The target is an Hpt protein from Sediminispirochaeta.

Target sequence: MRCMETIIHFDAAESALRLDRETLLMLLDAFFSTREDYIKPIKGAIESRDAEALRSEAHRLKGAANNLRVTKIGTLAQTLEKSSSDADPSLLLSTLEQIEVSFSAGEKELSVLKSEV

Starting minibinder sequence: SKNILGIMLEKFLTMIDILKENLDPEKIEDVLKDFSKDVSPLYKELKKGTSTKEIIKKAEKMFRKYIKKIKKAIAEQDAEDQ

In silico complex, binder last:
Amino acid sequence: MRCMETIIHFDAAESALRLDRETLLMLLDAFFSTREDYIKPIKGAIESRDAEALRSEAHRLKGAANNLRVTKIGTLAQTLEKSSSDADPSLLLSTLEQIEVSFSAGEKELSVLKSEV
Amino acid sequence: SKNILGIMLEKFLTMIDILKENLDPEKIEDVLKDFSKDVSPLYKELKKGTSTKEIIKKAEKMFRKYIKKIKKAIAEQDAEDQ
């Protein structure tokens, strides 16, 4: 039996940001619906071996994810942000794939959250 | 080629970071409550994608309004701390 990992720590985000439910759902909707604005630049930086761009774009994703308490994506983004300049691109792309899987899982969680009272 | 919804997200989160850095928690809540009321209907319009240029201008005006409010709140807090 595999451990189910929560992607969106909603109660923690609501408490930390001091936002009502509707506003937090709006920010989460924006984050998940614009995932390609994070994924594409990160993928491009890995493929072009641009370590500075990778660090900068990963930092941006980490900041947004952690603020919204989407902490698995934040942790994975930190891994990319802290990667060495000569890190294996296939390992970096594997980390990005985990980010994409986590985005997809989080989108399903968000759909459920939006359907609750 | 960044989506307008993503731009709004990052501006909102930047505002939250600025508020948390500079204001006491109870003052942050007051600013965010007002901001949340203004931003919610605008976000719904932006998500529809209609009249995007006009709605983008409304969003820019709203963020400028709240940057001024934040600056004023910081100044008032600094005066109270004197």

All structures and binding effects described here are computed predictions, not measurements.

The first variant carries S36Q, in helix 2 of the binder, and ranks better than the starting design. Serine contacts only the target's T23, with which it forms a hydrogen bond. Glutamine keeps that bond, lies against target L19 and adds a hydrogen bond to the backbone of target D20. The likely advantage is reach: a longer side chain places a polar group where serine cannot. This variant becomes the working design.

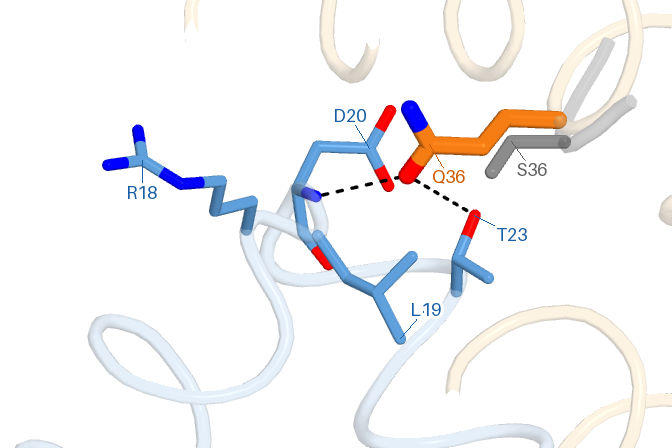
S36Q beside target R18, L19, D20 and T23, with the old side chain in gray, the new one in orange and target residues in blue. Dashes in these pictures mark polar contacts in a single prediction; the text counts only contacts that most of the models share.

S1A, in the loop at the binder's N-terminus, leaves the ranking about the same. Serine only grazes target D37, and alanine has no consistent contact with the target, so removing the hydroxyl appears to cost little. The working design keeps S1.

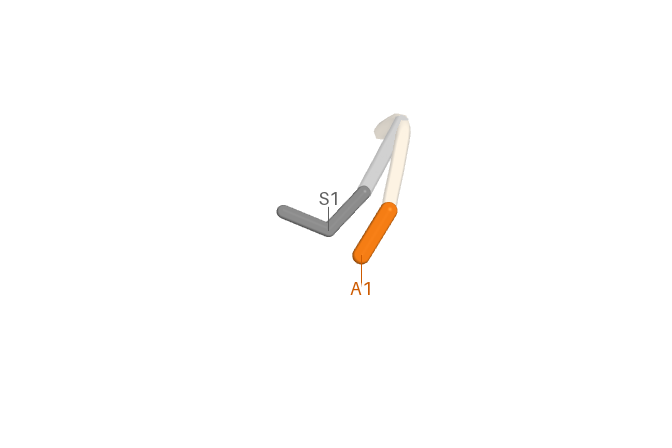
S1A, with no target residue near enough to be drawn.

With S40R in helix 2, predicted affinity rises. Serine forms a hydrogen bond to target E22. Arginine lies along E22, forms salt bridges with both D20 and E22 of the target, and hydrogen bonds to target T23. Its long side chain ends in a positively charged group that can donate hydrogen bonds in several directions, which plausibly suits these neighboring acids. S40R joins S36Q in the working design.

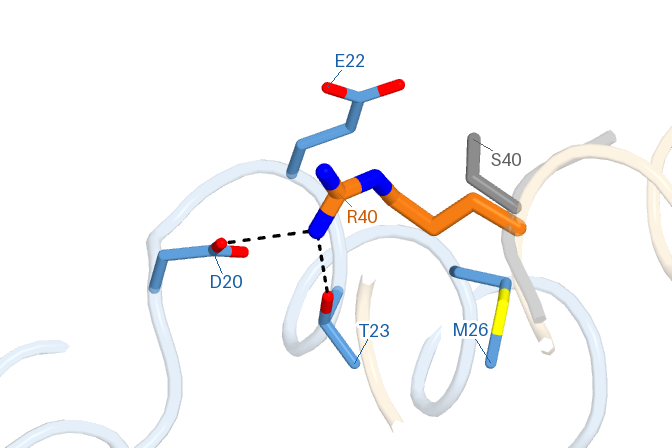
S40R with target D20, E22, T23 and M26.

The double mutation L9A/E10Y, in helix 1, brings a large predicted loss. Binder L9 rests on a hydrophobic patch formed by target L27, A30 and F31, whereas alanine only brushes L27 and A30. Binder E10 makes a hydrogen bond to target Y38 and a salt bridge with target R60, whereas tyrosine finds no stable partner. Hydrophobic packing and charge pairing are lost together, so their shares of the effect cannot be separated. Neither mutation is kept.

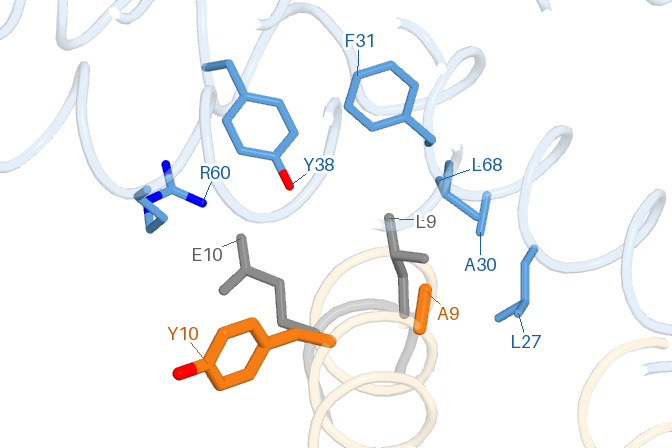
L9A/E10Y with target L27, A30, F31, Y38, R60 and L68.

The variant L13V, also in helix 1, ranks far worse. Leucine contacts target A64, N67 and L68, and the shorter valine no longer reaches L68. Elsewhere, binder F12 loses contact with target T23 and M26, and binder Y43 loses its hydrogen bond to the backbone of target A30. Both side chains are hydrophobic, so the result suggests that length and shape matter here, perhaps by setting how the whole helix sits. L13 stays.

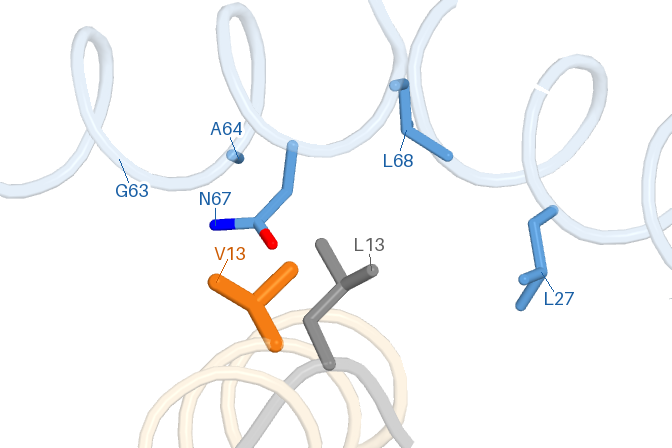
L13V with target L27, G63, A64, N67 and L68.

K44H, in helix 2, has little effect on predicted binding. Lysine's salt bridge with target E22 gives way to a glancing contact from histidine, while a salt bridge appears between binder E29 and target R18. The new pair may offset the old one, or K44 may matter little while binder R40 also engages E22. The working design is unchanged.

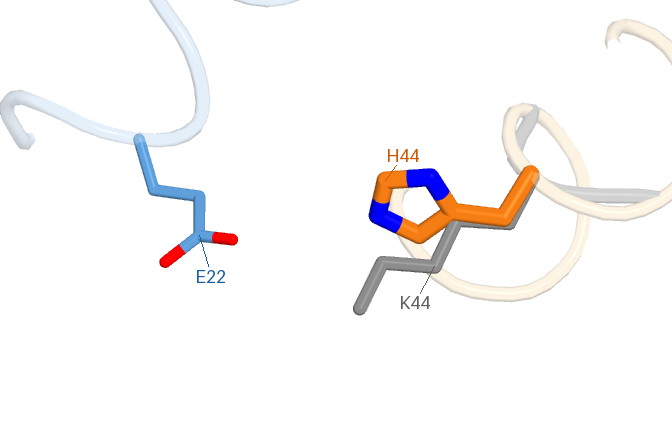
K44H with target E22.

Combining a loop mutation with one in helix 2, N3E/Q36S makes a far poorer predicted binder. N3 sits against target T34 and has a backbone hydrogen bond with target D37. Glutamate retains only a faint contact with D37, which is itself negatively charged. Serine at binder position 36 still bonds to target T23 but gives up L19 and the D20 backbone. Undoing the earlier gain probably explains some of the loss, although this variant cannot show how much. Both mutations are discarded.

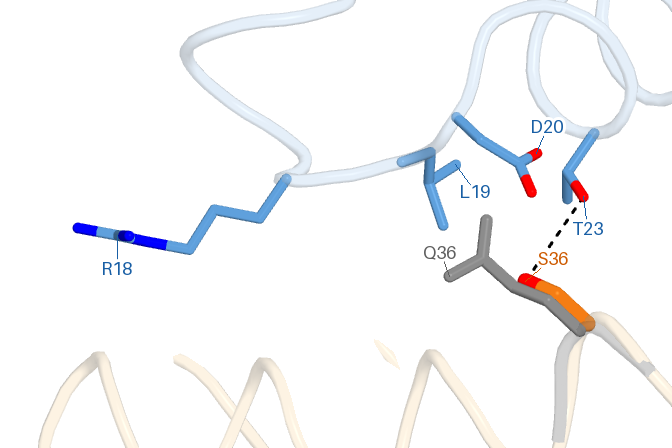
Q36S with target R18, L19, D20 and T23.

E10F/R40F changes one residue in each helix, and predicted affinity falls sharply. In the working design, E10 pairs with target R60, and R40 with target D20 and E22. Phenylalanine can supply neither salt bridges nor the side-chain hydrogen bonds these residues make, which is a reasonable explanation. However, the variant cannot be placed reliably on the target, so there are no new contacts to interpret. The binder keeps E10 and R40.

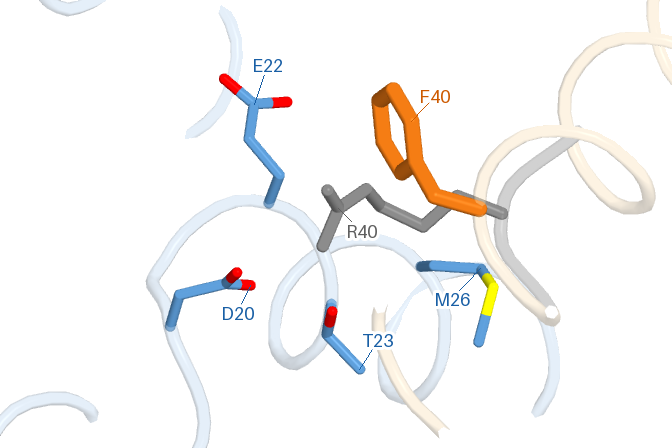
R40F with target D20, E22, T23 and M26.

With the single mutation R40Y, predicted binding is much weaker. Tyrosine still lies against target E22, but the salt bridges to target D20 and E22 and the hydrogen bond to target T23 disappear. Binder Y43 also loses its packing and backbone hydrogen bond with target A30. Because only position 40 changes, this is direct evidence of its importance in the model. A large side chain is apparently not enough, and the acidic site seems to favor arginine's charge and hydrogen bond donors. R40 is retained.

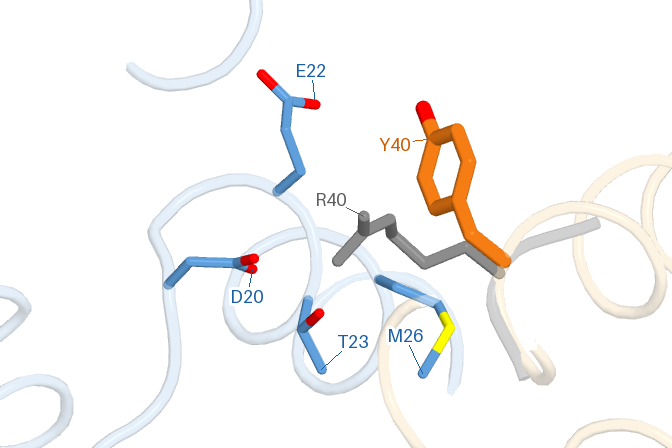
R40Y with target D20, E22, T23 and M26.

Q36A ranks worse than the working design. Alanine remains in contact with target T23, but it falls short of target L19 and cannot make glutamine's hydrogen bonds to T23 and the D20 backbone. Binder R40 gains a contact with target M26, evidently too little to compensate. The result supports the idea that both the length and the amide of Q36 are useful, and glutamine stays.

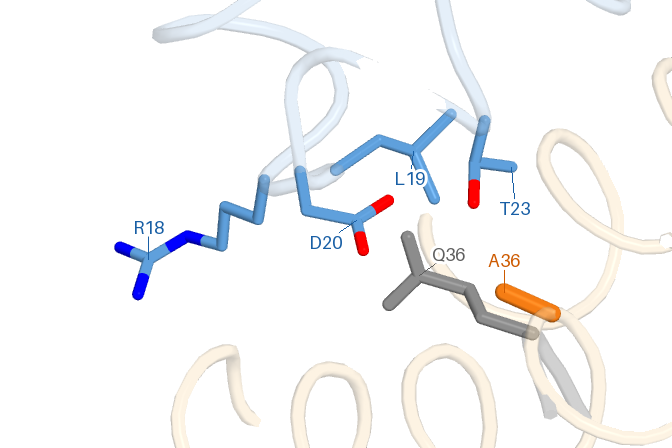
Q36A with target R18, L19, D20 and T23.

Farther along helix 2, K47E gives a predicted loss. Lysine forms a salt bridge with target D29, and glutamate puts a negative charge beside that same acid. The hydrogen bond from binder Y43 to the backbone of target A30 is lost as well. Exchanging attraction for repulsion is the simplest explanation, and the mutation is not carried forward.

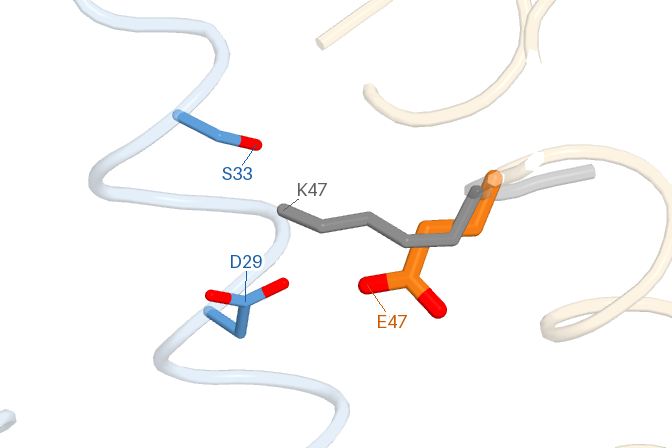
K47E with target D29 and S33.

P25K, near the start of helix 2, ranks about level with the working design. Proline makes only marginal contact with target R18. Lysine lies against that arginine, but in doing so brings two positive charges close together. Added packing and repulsion may cancel, or this edge of the interface may simply contribute little. P25 remains.

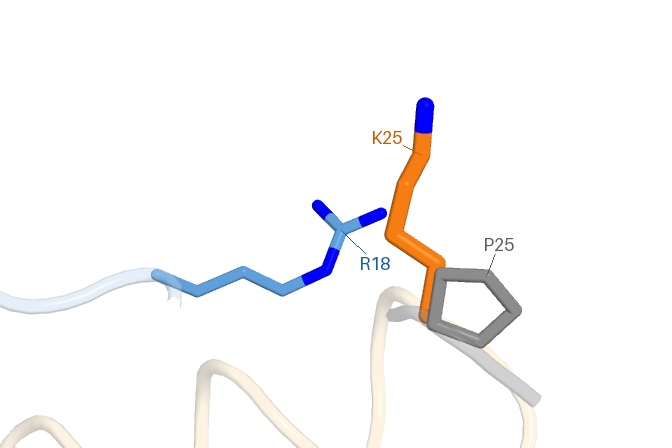
P25K with target R18.

In the N-terminal loop, N3A causes a steep fall in predicted affinity. The contact with target T34 and the backbone hydrogen bond with target D37 both disappear, leaving alanine just within reach of D37. Binder K2 is also no longer near the like charge of target R60, but any relief is outweighed. A side chain can support a backbone interaction by shaping the local conformation, and asparagine may hold this loop against the target in that way. The working design keeps N3.

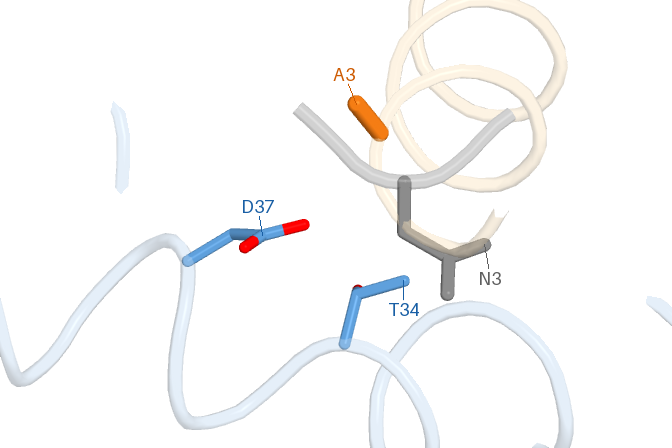
N3A with target T34 and D37.

The helix 2 variant Q36K/R40Q is a much poorer predicted binder. Lysine at position 36 forms a salt bridge with target D20 but loses glutamine's hydrogen bonds and its packing with target L19 and T23. Glutamine at position 40 touches target M26 in place of arginine's polar network. Binder F12 also loses target T23 and M26, and binder Y43 loses its bond to the target A30 backbone. The pair still offers one positive charge and one amide, so their exact shape and placement seem to matter more than net charge. Neither mutation is adopted.

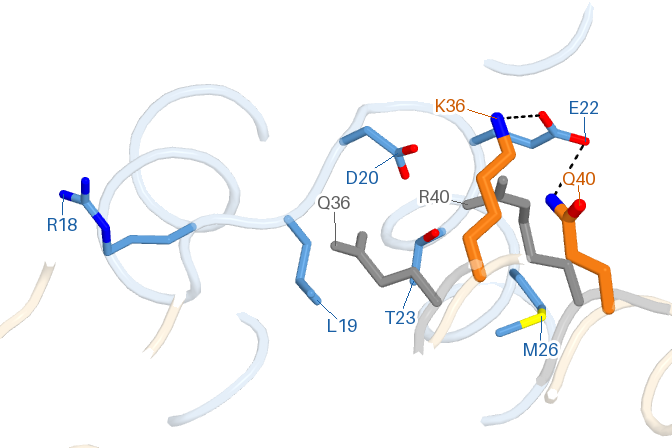
Q36K/R40Q with target R18, L19, D20, E22, T23 and M26.

For Q36Y, the outcome is a large predicted loss. The ring lies against target L19, D20 and T23 but makes neither of glutamine's hydrogen bonds. Binder R40 loses its salt bridge with target D20, and binder F12 loses contact with target T23 and M26, suggesting that the added bulk disturbs its neighbors. Serine, alanine, lysine and tyrosine all lack the bond to the target's D20 backbone, which may be what distinguishes glutamine here. Q36 is kept.

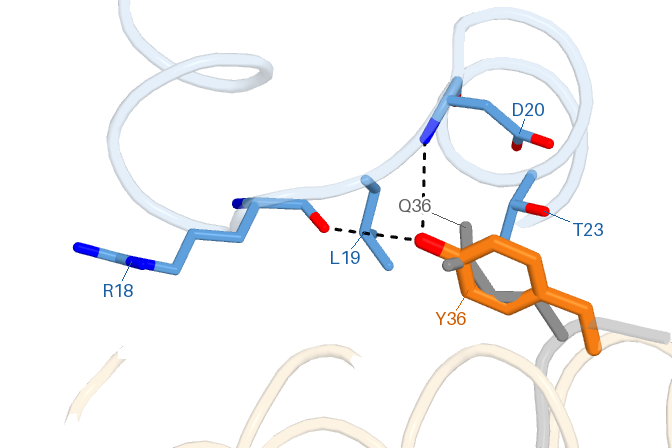
Q36Y with target R18, L19, D20 and T23.

With I16H/V39M, in helices 1 and 2 respectively, predicted binding is stronger. Isoleucine only skims target L17 and L19, whereas histidine rests against L17 and hydrogen bonds to its backbone. At binder position 39, valine's contact with target M26 is replaced by methionine's with target T23. Elsewhere, binder L5 meets target A30, and target R18 gains a salt bridge from binder E29 and packing from binder L32.

The new backbone bond is a plausible contributor, but neither mutation is tested alone, so the credit belongs to the pair. Binder F12 loses target T23 and M26 here too, showing that this change need not accompany a poorer ranking. Both mutations enter the working design.

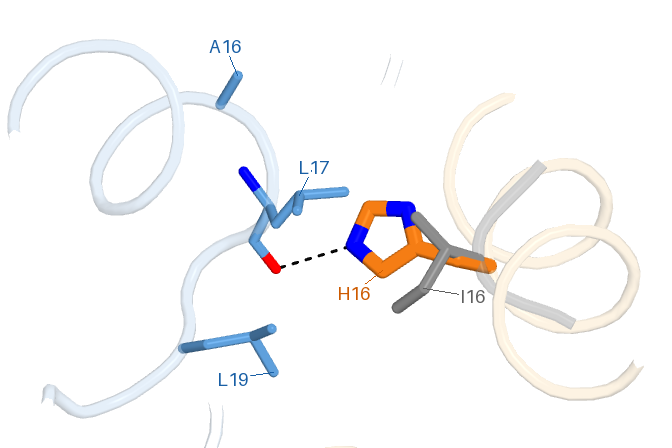
I16H with target A16, L17 and L19.

L9F/L32Y puts an aromatic residue in each helix and ranks far worse. Phenylalanine at position 9 keeps leucine's contacts with target A30, F31 and L68 but trades L27 for A64. At position 32, the contact moves from target R18 to L19. Binder N3 loses its interactions with target T34 and D37, and binder H16 loses its bond to the target L17 backbone. The larger rings may shift the binder enough to break these other contacts, though either mutation could be responsible. Both leucines stay.

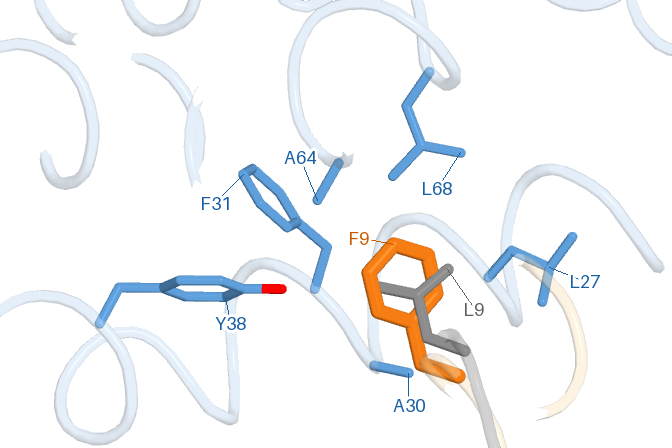
L9F with target L27, A30, F31, Y38, A64 and L68.

Predicted affinity is essentially unchanged by K2L in the N-terminal loop. Lysine lies against target D37 but is also near the positive charge of target R60. Leucine removes that possible repulsion along with most of the D37 contact, and binder M39 gains a contact with target M26. These effects may be small or may balance, and the working design keeps K2.

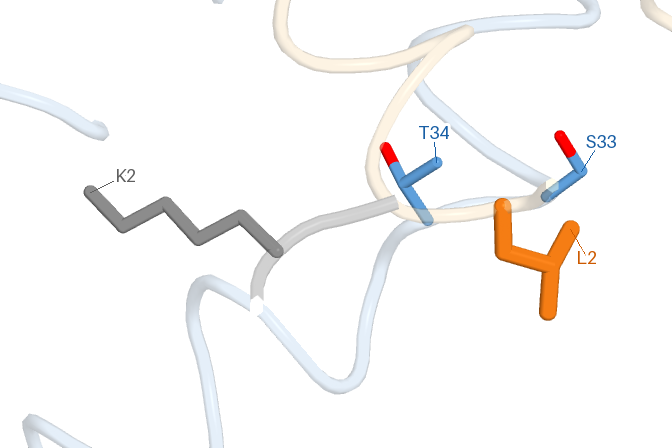
K2L with target S33 and T34, the old binder superimposed on the new pose.

L42I, in helix 2, produces neither a clear predicted gain nor a loss. Neither side chain makes a persistent contact with the target, which fits the neutral result. Binder M39 again picks up target M26 without an evident benefit. The mutation is not retained.

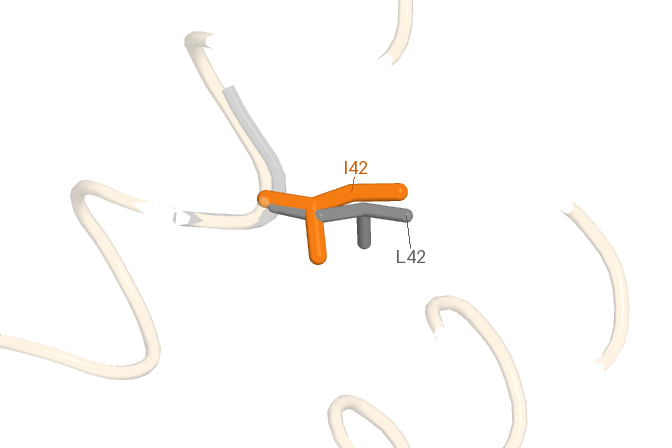
L42I, with no target residue near enough to be drawn.

The best design overall carries I16H/S36Q/V39M/S40R. It ranks far better than the starting design, and its interface is predicted with confidence.

Final sequence: SKNILGIMLEKFLTMHDILKENLDPEKIEDVLKDFQKDMRPLYKELKKGTSTKEIIKKAEKMFRKYIKKIKKAIAEQDAEDQ

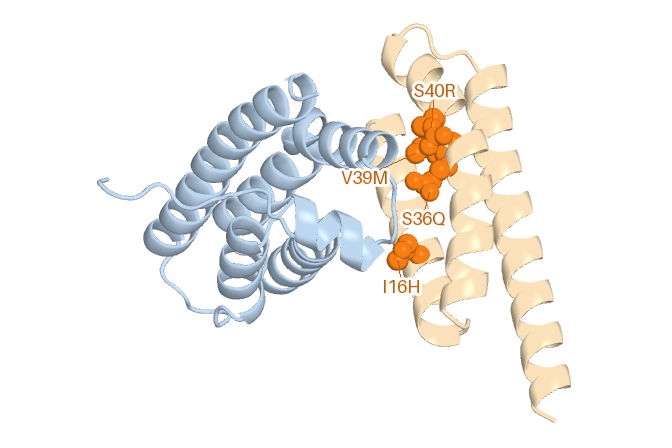
The final complex, with the target in pale blue, the binder in pale orange and side chains that differ from the start as orange spheres.

Against this target, the predictions favor a closely fitted hydrophobic center bordered by specific polar contacts. On binder helix 1, leucine suits positions 9 and 13, which together cover target L27, A30, F31, A64, N67 and L68. Beside them, binder E10 pairs with target Y38 and R60, although its contribution is never isolated. In the binder's loop, asparagine is favored at position 3, against target T34 and D37.

On helix 2, the predictions favor long polar side chains that match the target's acidic surface: glutamine at 36 for target T23 and the D20 backbone, arginine at 40 for target D20 and E22, and lysine at 47 for target D29. Histidine at binder position 16 and methionine at 39 are favored as a pair. Binder Y43 contacts target M26, D29 and A30 but is never mutated, while binder positions 1, 2, 25, 42 and 44 tolerate the substitutions tried.

The changes to avoid, by these predictions, are shortening binder N3, L13 or Q36, placing an aromatic ring at 36 or 40, and setting an acid at 47 opposite target D29. Smaller or larger residues at 9 and aromatic residues at 10 or 32 are also suspect, though the evidence comes only from double mutations.